# Fitting a minibinder to a thioredoxin domain

How can a small protein grip a surface where exposed hydrophobic groups lie among charges of both signs? The site on this thioredoxin domain-containing protein from Chlamydomonadales poses that problem. A partner must cover the nonpolar patches without stranding charged groups away from water.

Target sequence: MMLAAQLERPLSQRWSRRQAVGKVVVPSLNRAPHLRKVAMMAAKVMTANVDTFTAAVAELQKAPAPHYIVFTSDNDPTTGKPWCPDCVRAVPAIHAAAARSPGTLLEVTVGPRTAWRGNPSHPFRLDPQLKLTGIPTLLAWGPSGATRRLGPELEACSSPAEVEKLLSFSAFFG

Starting minibinder: QLSEELQRIFELFLEMFRNYERSMAREYYGDGDGEYDEEFREKRKEEIRKFIREFLAMMEKLEEEERQQ

Folding the sequences together gives this model.
């Protein structure tokens, strides 16, 4: 009984520094236009994998709208980069565009190459709200699921610049 | 940003592109929601990469011409 009262640890000291966030230390946005630009460009980024996806979507629905989901590959442990070359080209450009827009982006990894490639039983291929055919796939996410989708279009882009043009022309992030 | 007319052209392209992808899947695997294998997908991606590049270049040129009016 008493050992369960194992004192709430030094974590509280790290929390104390973060709890100071409640103070209004940000100067007036009218007097600091660079801070206004940063605030307008800061989108929250959440992350998930196959195992945490359902819970992460529930949390995404509570986060500031608009809501977006990008599906990408895990990193190749040998290179430290996504194992999917299309994701290497597209995902950084997607993050950059999302960062310039309001809302919340949920990044979801589909697992290692062996779990995704050639596997028709992958949960994200079977999920009727997703039905992924490839990665990267970018969704606009409404209360009842995907409302817009870019998948094969992203896979067909040969460079980050082409991805950026595609996102801009579609006004995907508004 | 794109004018209303250019946005409409772009949206038509996306719809035609998706219809093309669905049609190719049905033709290759029948009338069901067949799964693509990786080799088939990579071959198809190579076939359309040139088209996507040319389309994006055309849209960029049209956007620039519109901006200079």
């Amino acid at each position: 009984m008493m050992l369960a009262a194992q004192l709430e640890r030094p974590l509280s000291q790290r929390w104390s520094r973060r709890q100071a966030v409640g103070k209004v230390v940000v100067p007036s946005l009218n007097r600091a236009p660079h801070l206004r630009k940063v605030a307008m460009m800061a989108a929250k980024v959440m992350t998930a994998n196959v195992d945490t996806f359902t819970a992460a979507v529930a949390e995404l629905q509570k986060a500031p709208a608009p809501h977006y989901i990008v599906f990408t590959s895990d990193n190749d442990p040998t290179t430290g980069k996504p194992w999917c070359p299309d994701c290497v080209r597209a995902v950084p450009a997607i993050h950059a565009a999302a960062a310039r827009s309001p809302g919340t982006l949920l990044e979801v990894t589909v697992g290692p190459r062996t779990a995704w490639r050639g596997n028709p039983s992958h949960p994200f291929r079977l999920d009727p709200q997703l039905k992924l055919t490839g990665i990267p796939t970018l969704l606009a996410w409404g209360p009842s699921g995907a409302t817009r989708r870019l998948g094969p279009e992203l896979e067909a882009c040969s460079s980050p610049a082409e991805v950026e043009k595609l996102l801009s022309f579609s006004a995907f992030f508004g | 940003q794109l004018s209303e007319e250019l946005q409409r052209i772009f949206e038509l392209f996306l719809e035609m592109f998706r219809n093309y992808e669905r049609s190719m899947a049905r033709e290759y695997y029948g009338d069901g929601d067949g799964e693509y294998d990786e080799e088939f997908r990579e071959k198809r991606k190579e076939e359309i990469r040139k088209f996507i590049r040319e389309f994006l270049a055309m849209m960029e040129k049209l956007e620039e011409e519109e901006r200079q009016q």

The structures and outcomes described here are all model predictions, untested by experiment.

The 69-residue binder presents two helices. Helix 1 sets F17 against the target's P152 and E153, and F10 against its L166, F169 and S170. Helix 2 lays I52 on target A156, and L56 and M59 on target F169, with salt bridges nearby. Each mutant is made from, and compared with, the best design so far. Changes always refer to binder residues.

## L12→R

L12→R, in helix 1, is predicted to be harmful. L12 has no steady contact with the target, yet with arginine there the model cannot place the binder reliably. Leucine may support the binder's own fold, but the contacts offer no explanation. The starting design stands.

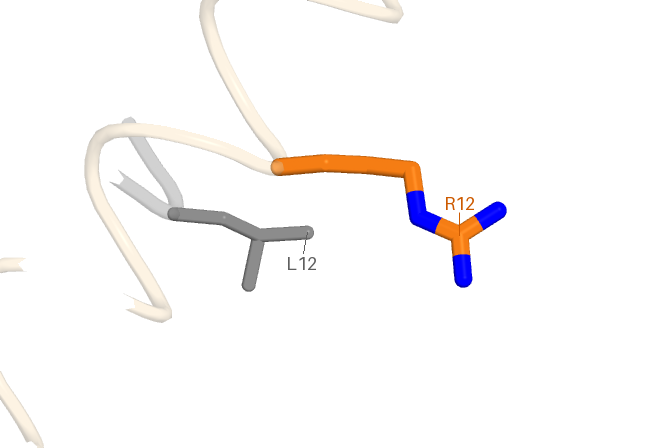
L12→R, with no target residue near enough to draw; close-ups show the old side chain in gray, the new in orange and target residues in blue. Each close-up shows one of several predicted models, with close polar atoms joined by dashes; only those that persist from model to model count as bonds in the text.

## R41→K

The prediction for R41→K, in helix 2, is also harmful. R41 hydrogen-bonds to the backbone of target T133 and forms a salt bridge with target E155, whereas the mutant has no dependable docking position. Lysine keeps the charge but may be unable to reproduce this arrangement. Arginine stays.

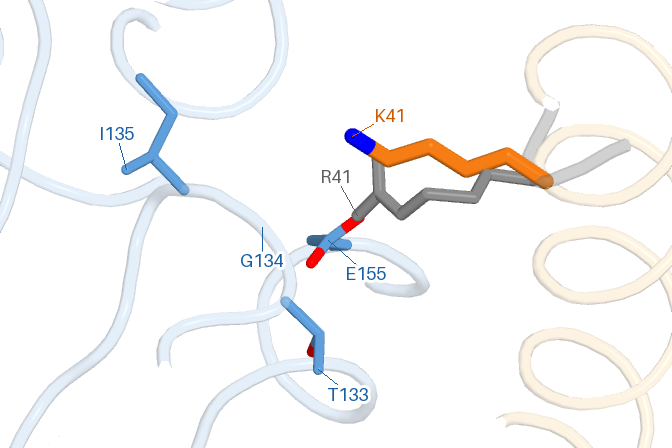
R41→K beside target T133, G134, I135 and E155.

## R49→Y

Making the change R49→Y in helix 2 is predicted to do harm. R49 pairs with target D86 and rests on target A156, despite the like charge of target R89 nearby. With tyrosine, the binder's placement becomes uncertain. Losing the salt bridge or adding a rigid ring may outweigh any relief from repulsion, and the mutant is dropped.

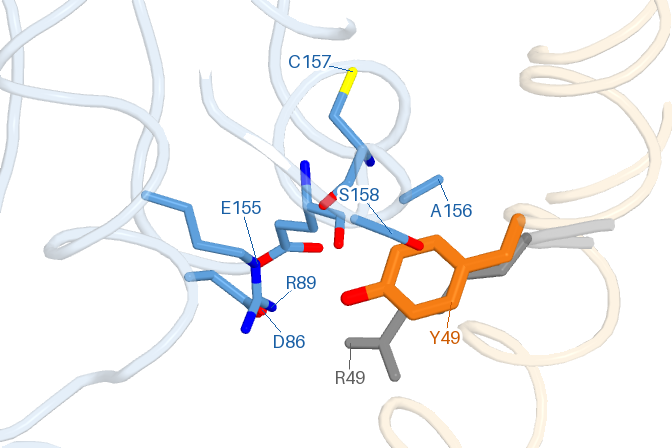
R49→Y laid onto the earlier design's pose, near target D86, R89 and A156.

## E63→Q

E63→Q, late in helix 2, is predicted to be helpful. Both side chains only graze target F169, but binder L56 now reaches target L166. Removing a charge beside this hydrophobic patch may let the helix settle against it. This mutant becomes the best design so far.

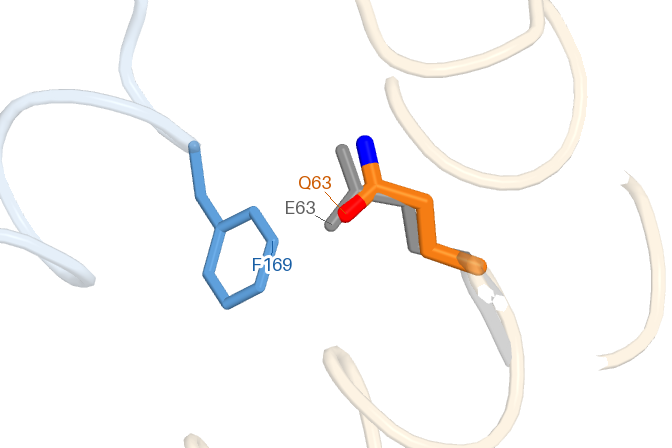
E63→Q next to target F169.

## R18→K and E38→D

Together, R18→K in helix 1 and E38→D in helix 2 are predicted to be harmful. R18 forms a salt bridge with target E153, while K18 finds no lasting partner. D38 keeps the bridge to target R117 but loses the packing against it, and binder L56 leaves target L166. The broken bridge is a plausible cause, though the pair does not isolate it. Neither change is kept.

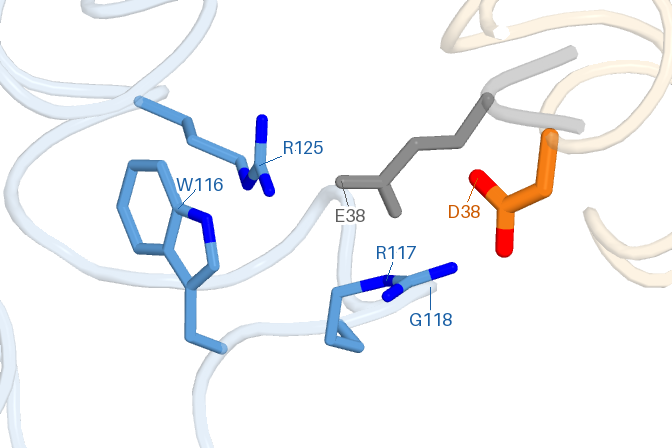
E38→D near target W116, R117, G118 and R125.

## E21→T and E60→D

Combining E21→T in helix 1 with E60→D in helix 2 is predicted to be harmless, with no clear gain. T21 still lies against target P152, and D60 retains both packing and a salt bridge with target K165. The shorter side chains seem adequate, although binder L56 loses target L166. The best design so far is unchanged.

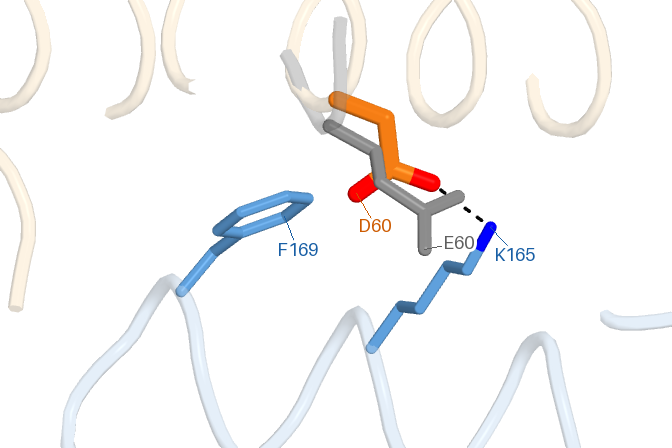
E60→D with target K165 and F169.

## E38→A

E38→A, in helix 2, comes out as harmless in the prediction. Alanine gives up the packing and salt bridge with target R117, and the binder shifts. That bridge appears dispensable, perhaps because water competes well for exposed charges. With nothing gained, E38 remains.

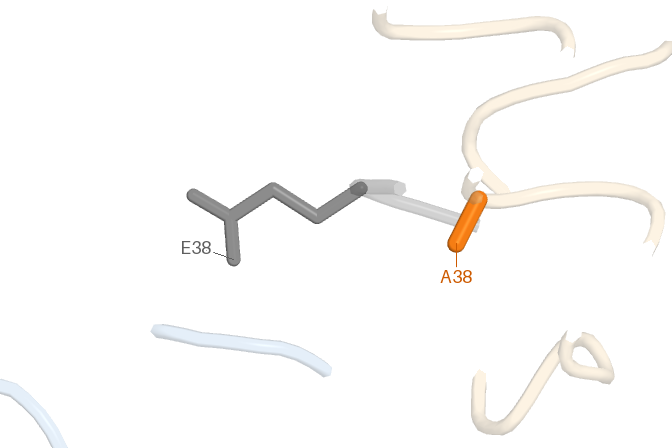
E38→A with the old binder laid onto the new pose, and no target residue close enough to draw.

## I52→M

The change I52→M, in helix 2, is predicted to be helpful. Isoleucine touches target A156, while methionine reaches target E153 as well. Binder F17 also gains contact with A156, and binder R49 hydrogen-bonds to the backbone of target E155. A longer, unbranched side chain probably fills the space over the small alanine better. M52 joins Q63 in the best design so far.

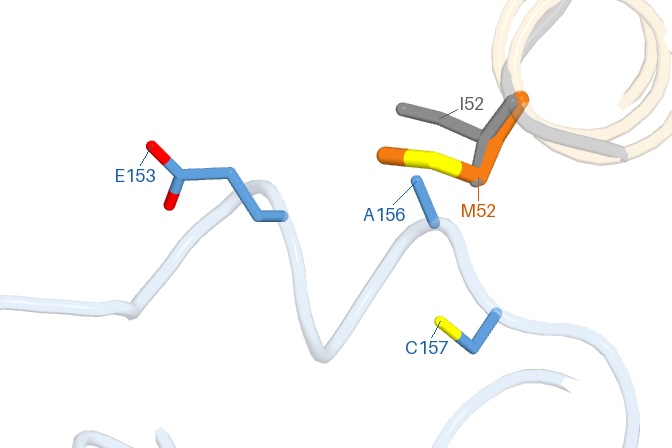
I52→M against target E153, A156 and C157.

## Q1→M and M52→I

Pairing Q1→M, at the binder's N-terminus, with M52→I in helix 2 is predicted to be very harmful. Neither residue at position 1 holds a contact with the target. I52 no longer reaches target E153, and binder F17 and I48 both lose target A156. The previous mutant points to the reversal at 52 as the likely cause, though M1 may contribute to so large a loss. Both changes are discarded.

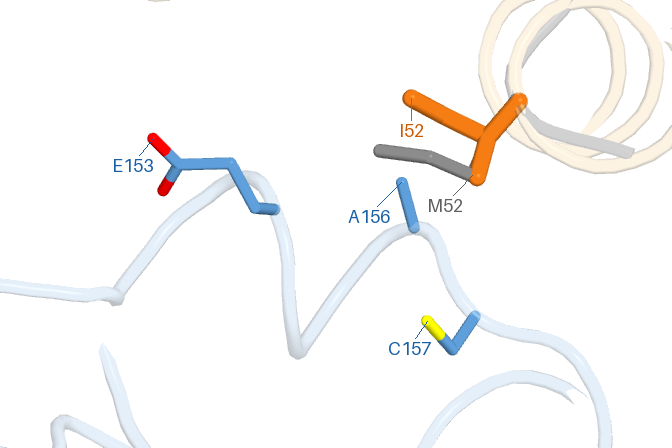
M52→I against target E153, A156 and C157.

## R41→N and E60→D

R41→N and E60→D, both in helix 2, are predicted to be helpful as a pair. By now R41 has no stable target contact, and N41 makes none either. D60 keeps glutamate's packing and salt bridge with target K165. The binder shifts: its loop residue Y36 hydrogen-bonds to target R117 and its R44 pairs with target E155, while its R53 stops packing on target E162.

The benefit may come from this repositioning, but neither change alone can be credited. Position 41 evidently need not be positive in this setting, unlike what the starting contacts might suggest. Both changes enter the best design so far.

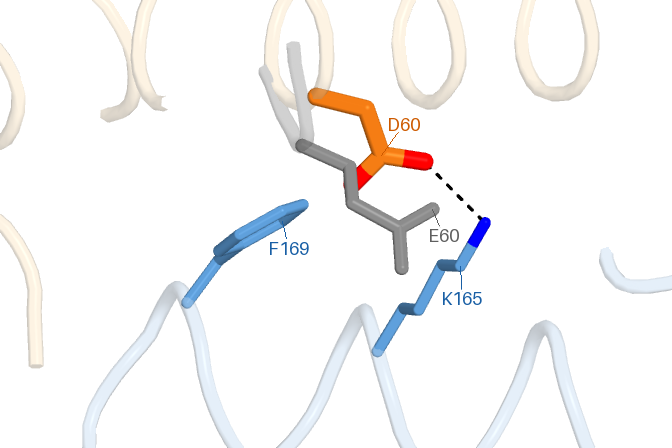
E60→D beside target K165 and F169.

## F10→Y and L56→F

A harmful effect is predicted for F10→Y in helix 1 with L56→F in helix 2. Y10 keeps target F169 and S170 but loses L166. F56 adds target K165 and L166 to the leucine's contacts with E162 and F169. Meanwhile, binder D60 no longer packs against target K165, and binder Y36 loses its bond to target R117. The bulkier pair may crowd the patch, or the hydroxyl may suit it poorly. F10 and L56 stay.

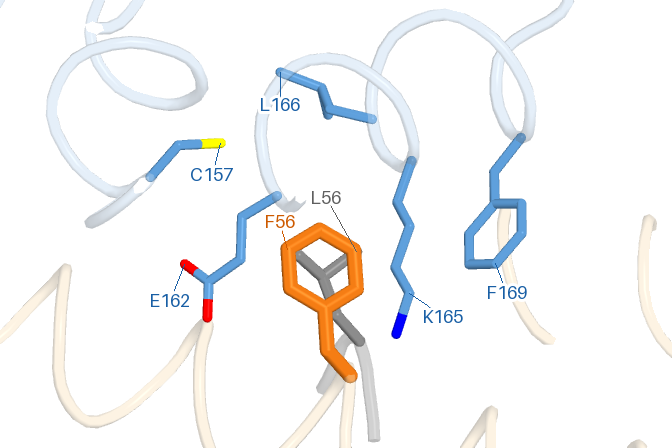
L56→F among target E162, K165, L166 and F169.

## E38→D

On its own, E38→D in helix 2 is predicted to be harmless. Aspartate preserves the salt bridge with target R117 but brings no advantage, so it is not adopted. This tolerance suggests that R18→K caused the earlier pair's setback, although the surrounding design has since changed.

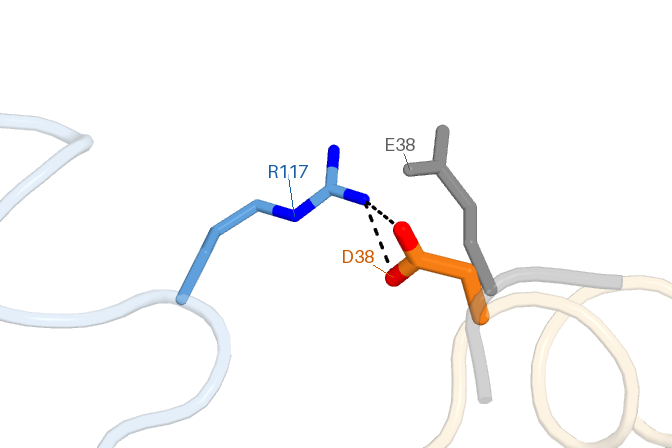
E38→D facing target R117.

## Q63→R

For Q63→R, in helix 2, the predicted effect is harmful. Arginine lies against target F169, which glutamine only brushes. However, binder F10, Y36 and R44 lose their contacts with target L166, R117 and E155, respectively. Closer contact in one place seems to disturb the wider fit. Neutral glutamine, favored over both an acid and a base, is retained.

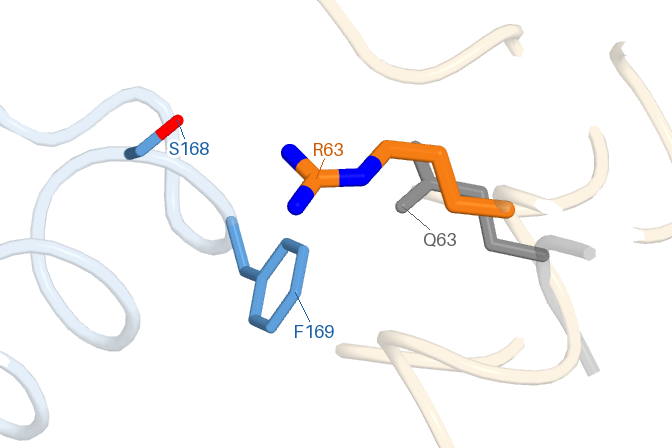
Q63→R near target S168 and F169.

## R18→T and E21→D

Two helix 1 changes, R18→T and E21→D, are together predicted to be harmful. R18 packs and forms a salt bridge with target E153 while hydrogen-bonding to the backbone of target R149. T18 manages only a hydrogen bond to E153, and D21 still touches target P152. Losing arginine's reach and charge is the likelier cause, though D21 may share it. The pair is rejected.

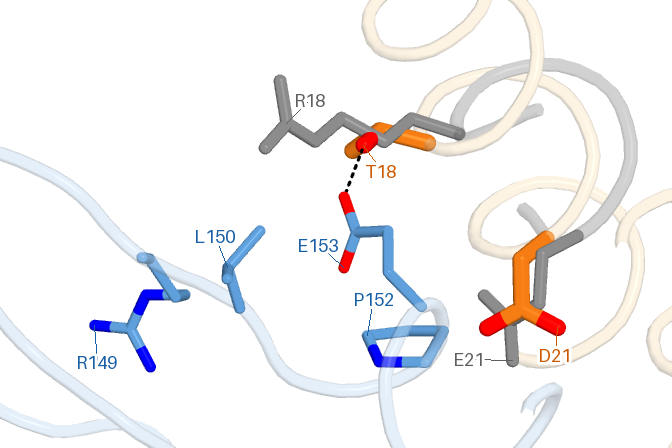
R18→T and E21→D with target R149, L150, P152 and E153.

## E21→S and D33→T

E21→S in helix 1, with D33→T in the loop between the helices, is predicted to be harmful. S21 stays on target P152, and position 33 has no regular target partner before or after. The binder moves, restoring its R53 packing on target E162 but breaking its R44 bridge to target E155. The local contacts do not explain the movement, and neither change is carried forward.

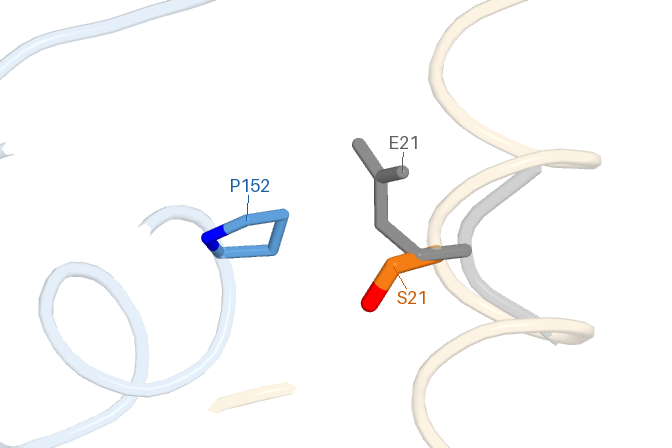
E21→S next to target P152.

## I48→H

Changing helix 2 by I48→H is predicted to be harmful. Isoleucine packs against target A156, which histidine hardly reaches. The binder shifts, and its R44 loses the bridge to target E155. A flat, polar ring is probably a poor cover for alanine's methyl group, so I48 stays.

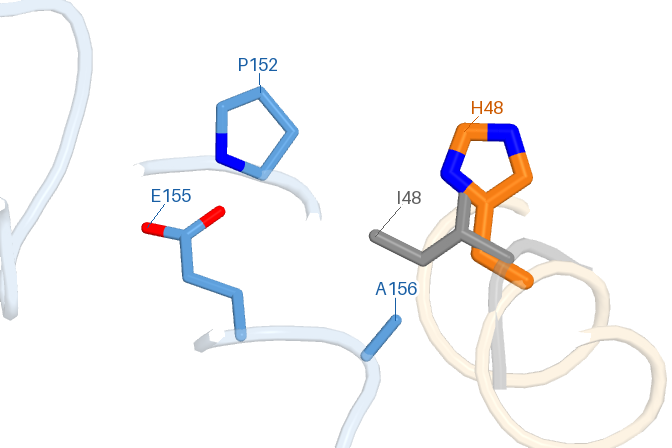
I48→H near target P152, E155 and A156.

## What this target asks of a binder

The best design overall carries R41→N, I52→M, E60→D and E63→Q. It is predicted to be far better than the start, and its interface is modelled with confidence.

Final sequence: QLSEELQRIFELFLEMFRNYERSMAREYYGDGDGEYDEEFNEKRKEEIRKFMREFLAMMDKLQEEERQQ

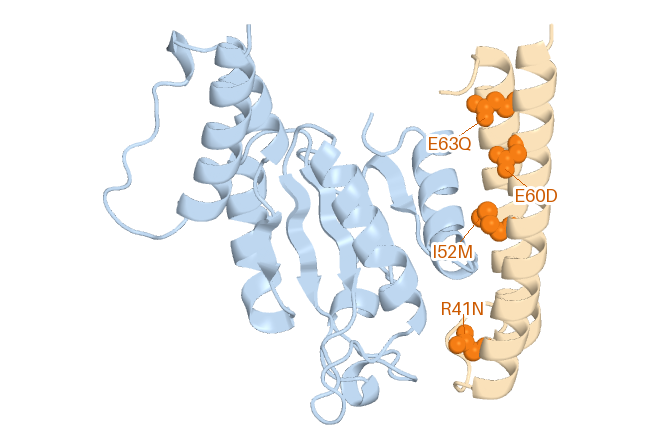
The final complex, with the target pale blue, the binder pale orange and side chains that differ from the start as orange spheres.

The predictions favor nonpolar cover on two patches. Binder F17, I48 and M52 surround target A156, with flexible methionine preferred to isoleucine at 52. Binder L2, F10, L56 and M59 gather on target F169, with neutral glutamine preferred at neighboring position 63.

Around these patches, the predictions favor binder arginines at 18, for target E153 and the R149 backbone, and at 49, for target D86 and the E155 backbone. Either acid at binder position 60 can pair with target K165, while binder position 38 tolerates losing its charge. Binder R44 on target E155 and Y36 on target R117 accompany the best fit, though neither is changed directly. The same goes for the bridges from binder E11 to target R148 and binder K45 to target D86.

The predictions argue against histidine at binder position 48, tyrosine at 49, shortening R18, enlarging F10 and L56 together, and a charge at 63. They also disfavor lysine at 41 in the starting design and arginine at 12, a position that matters without steadily touching the target.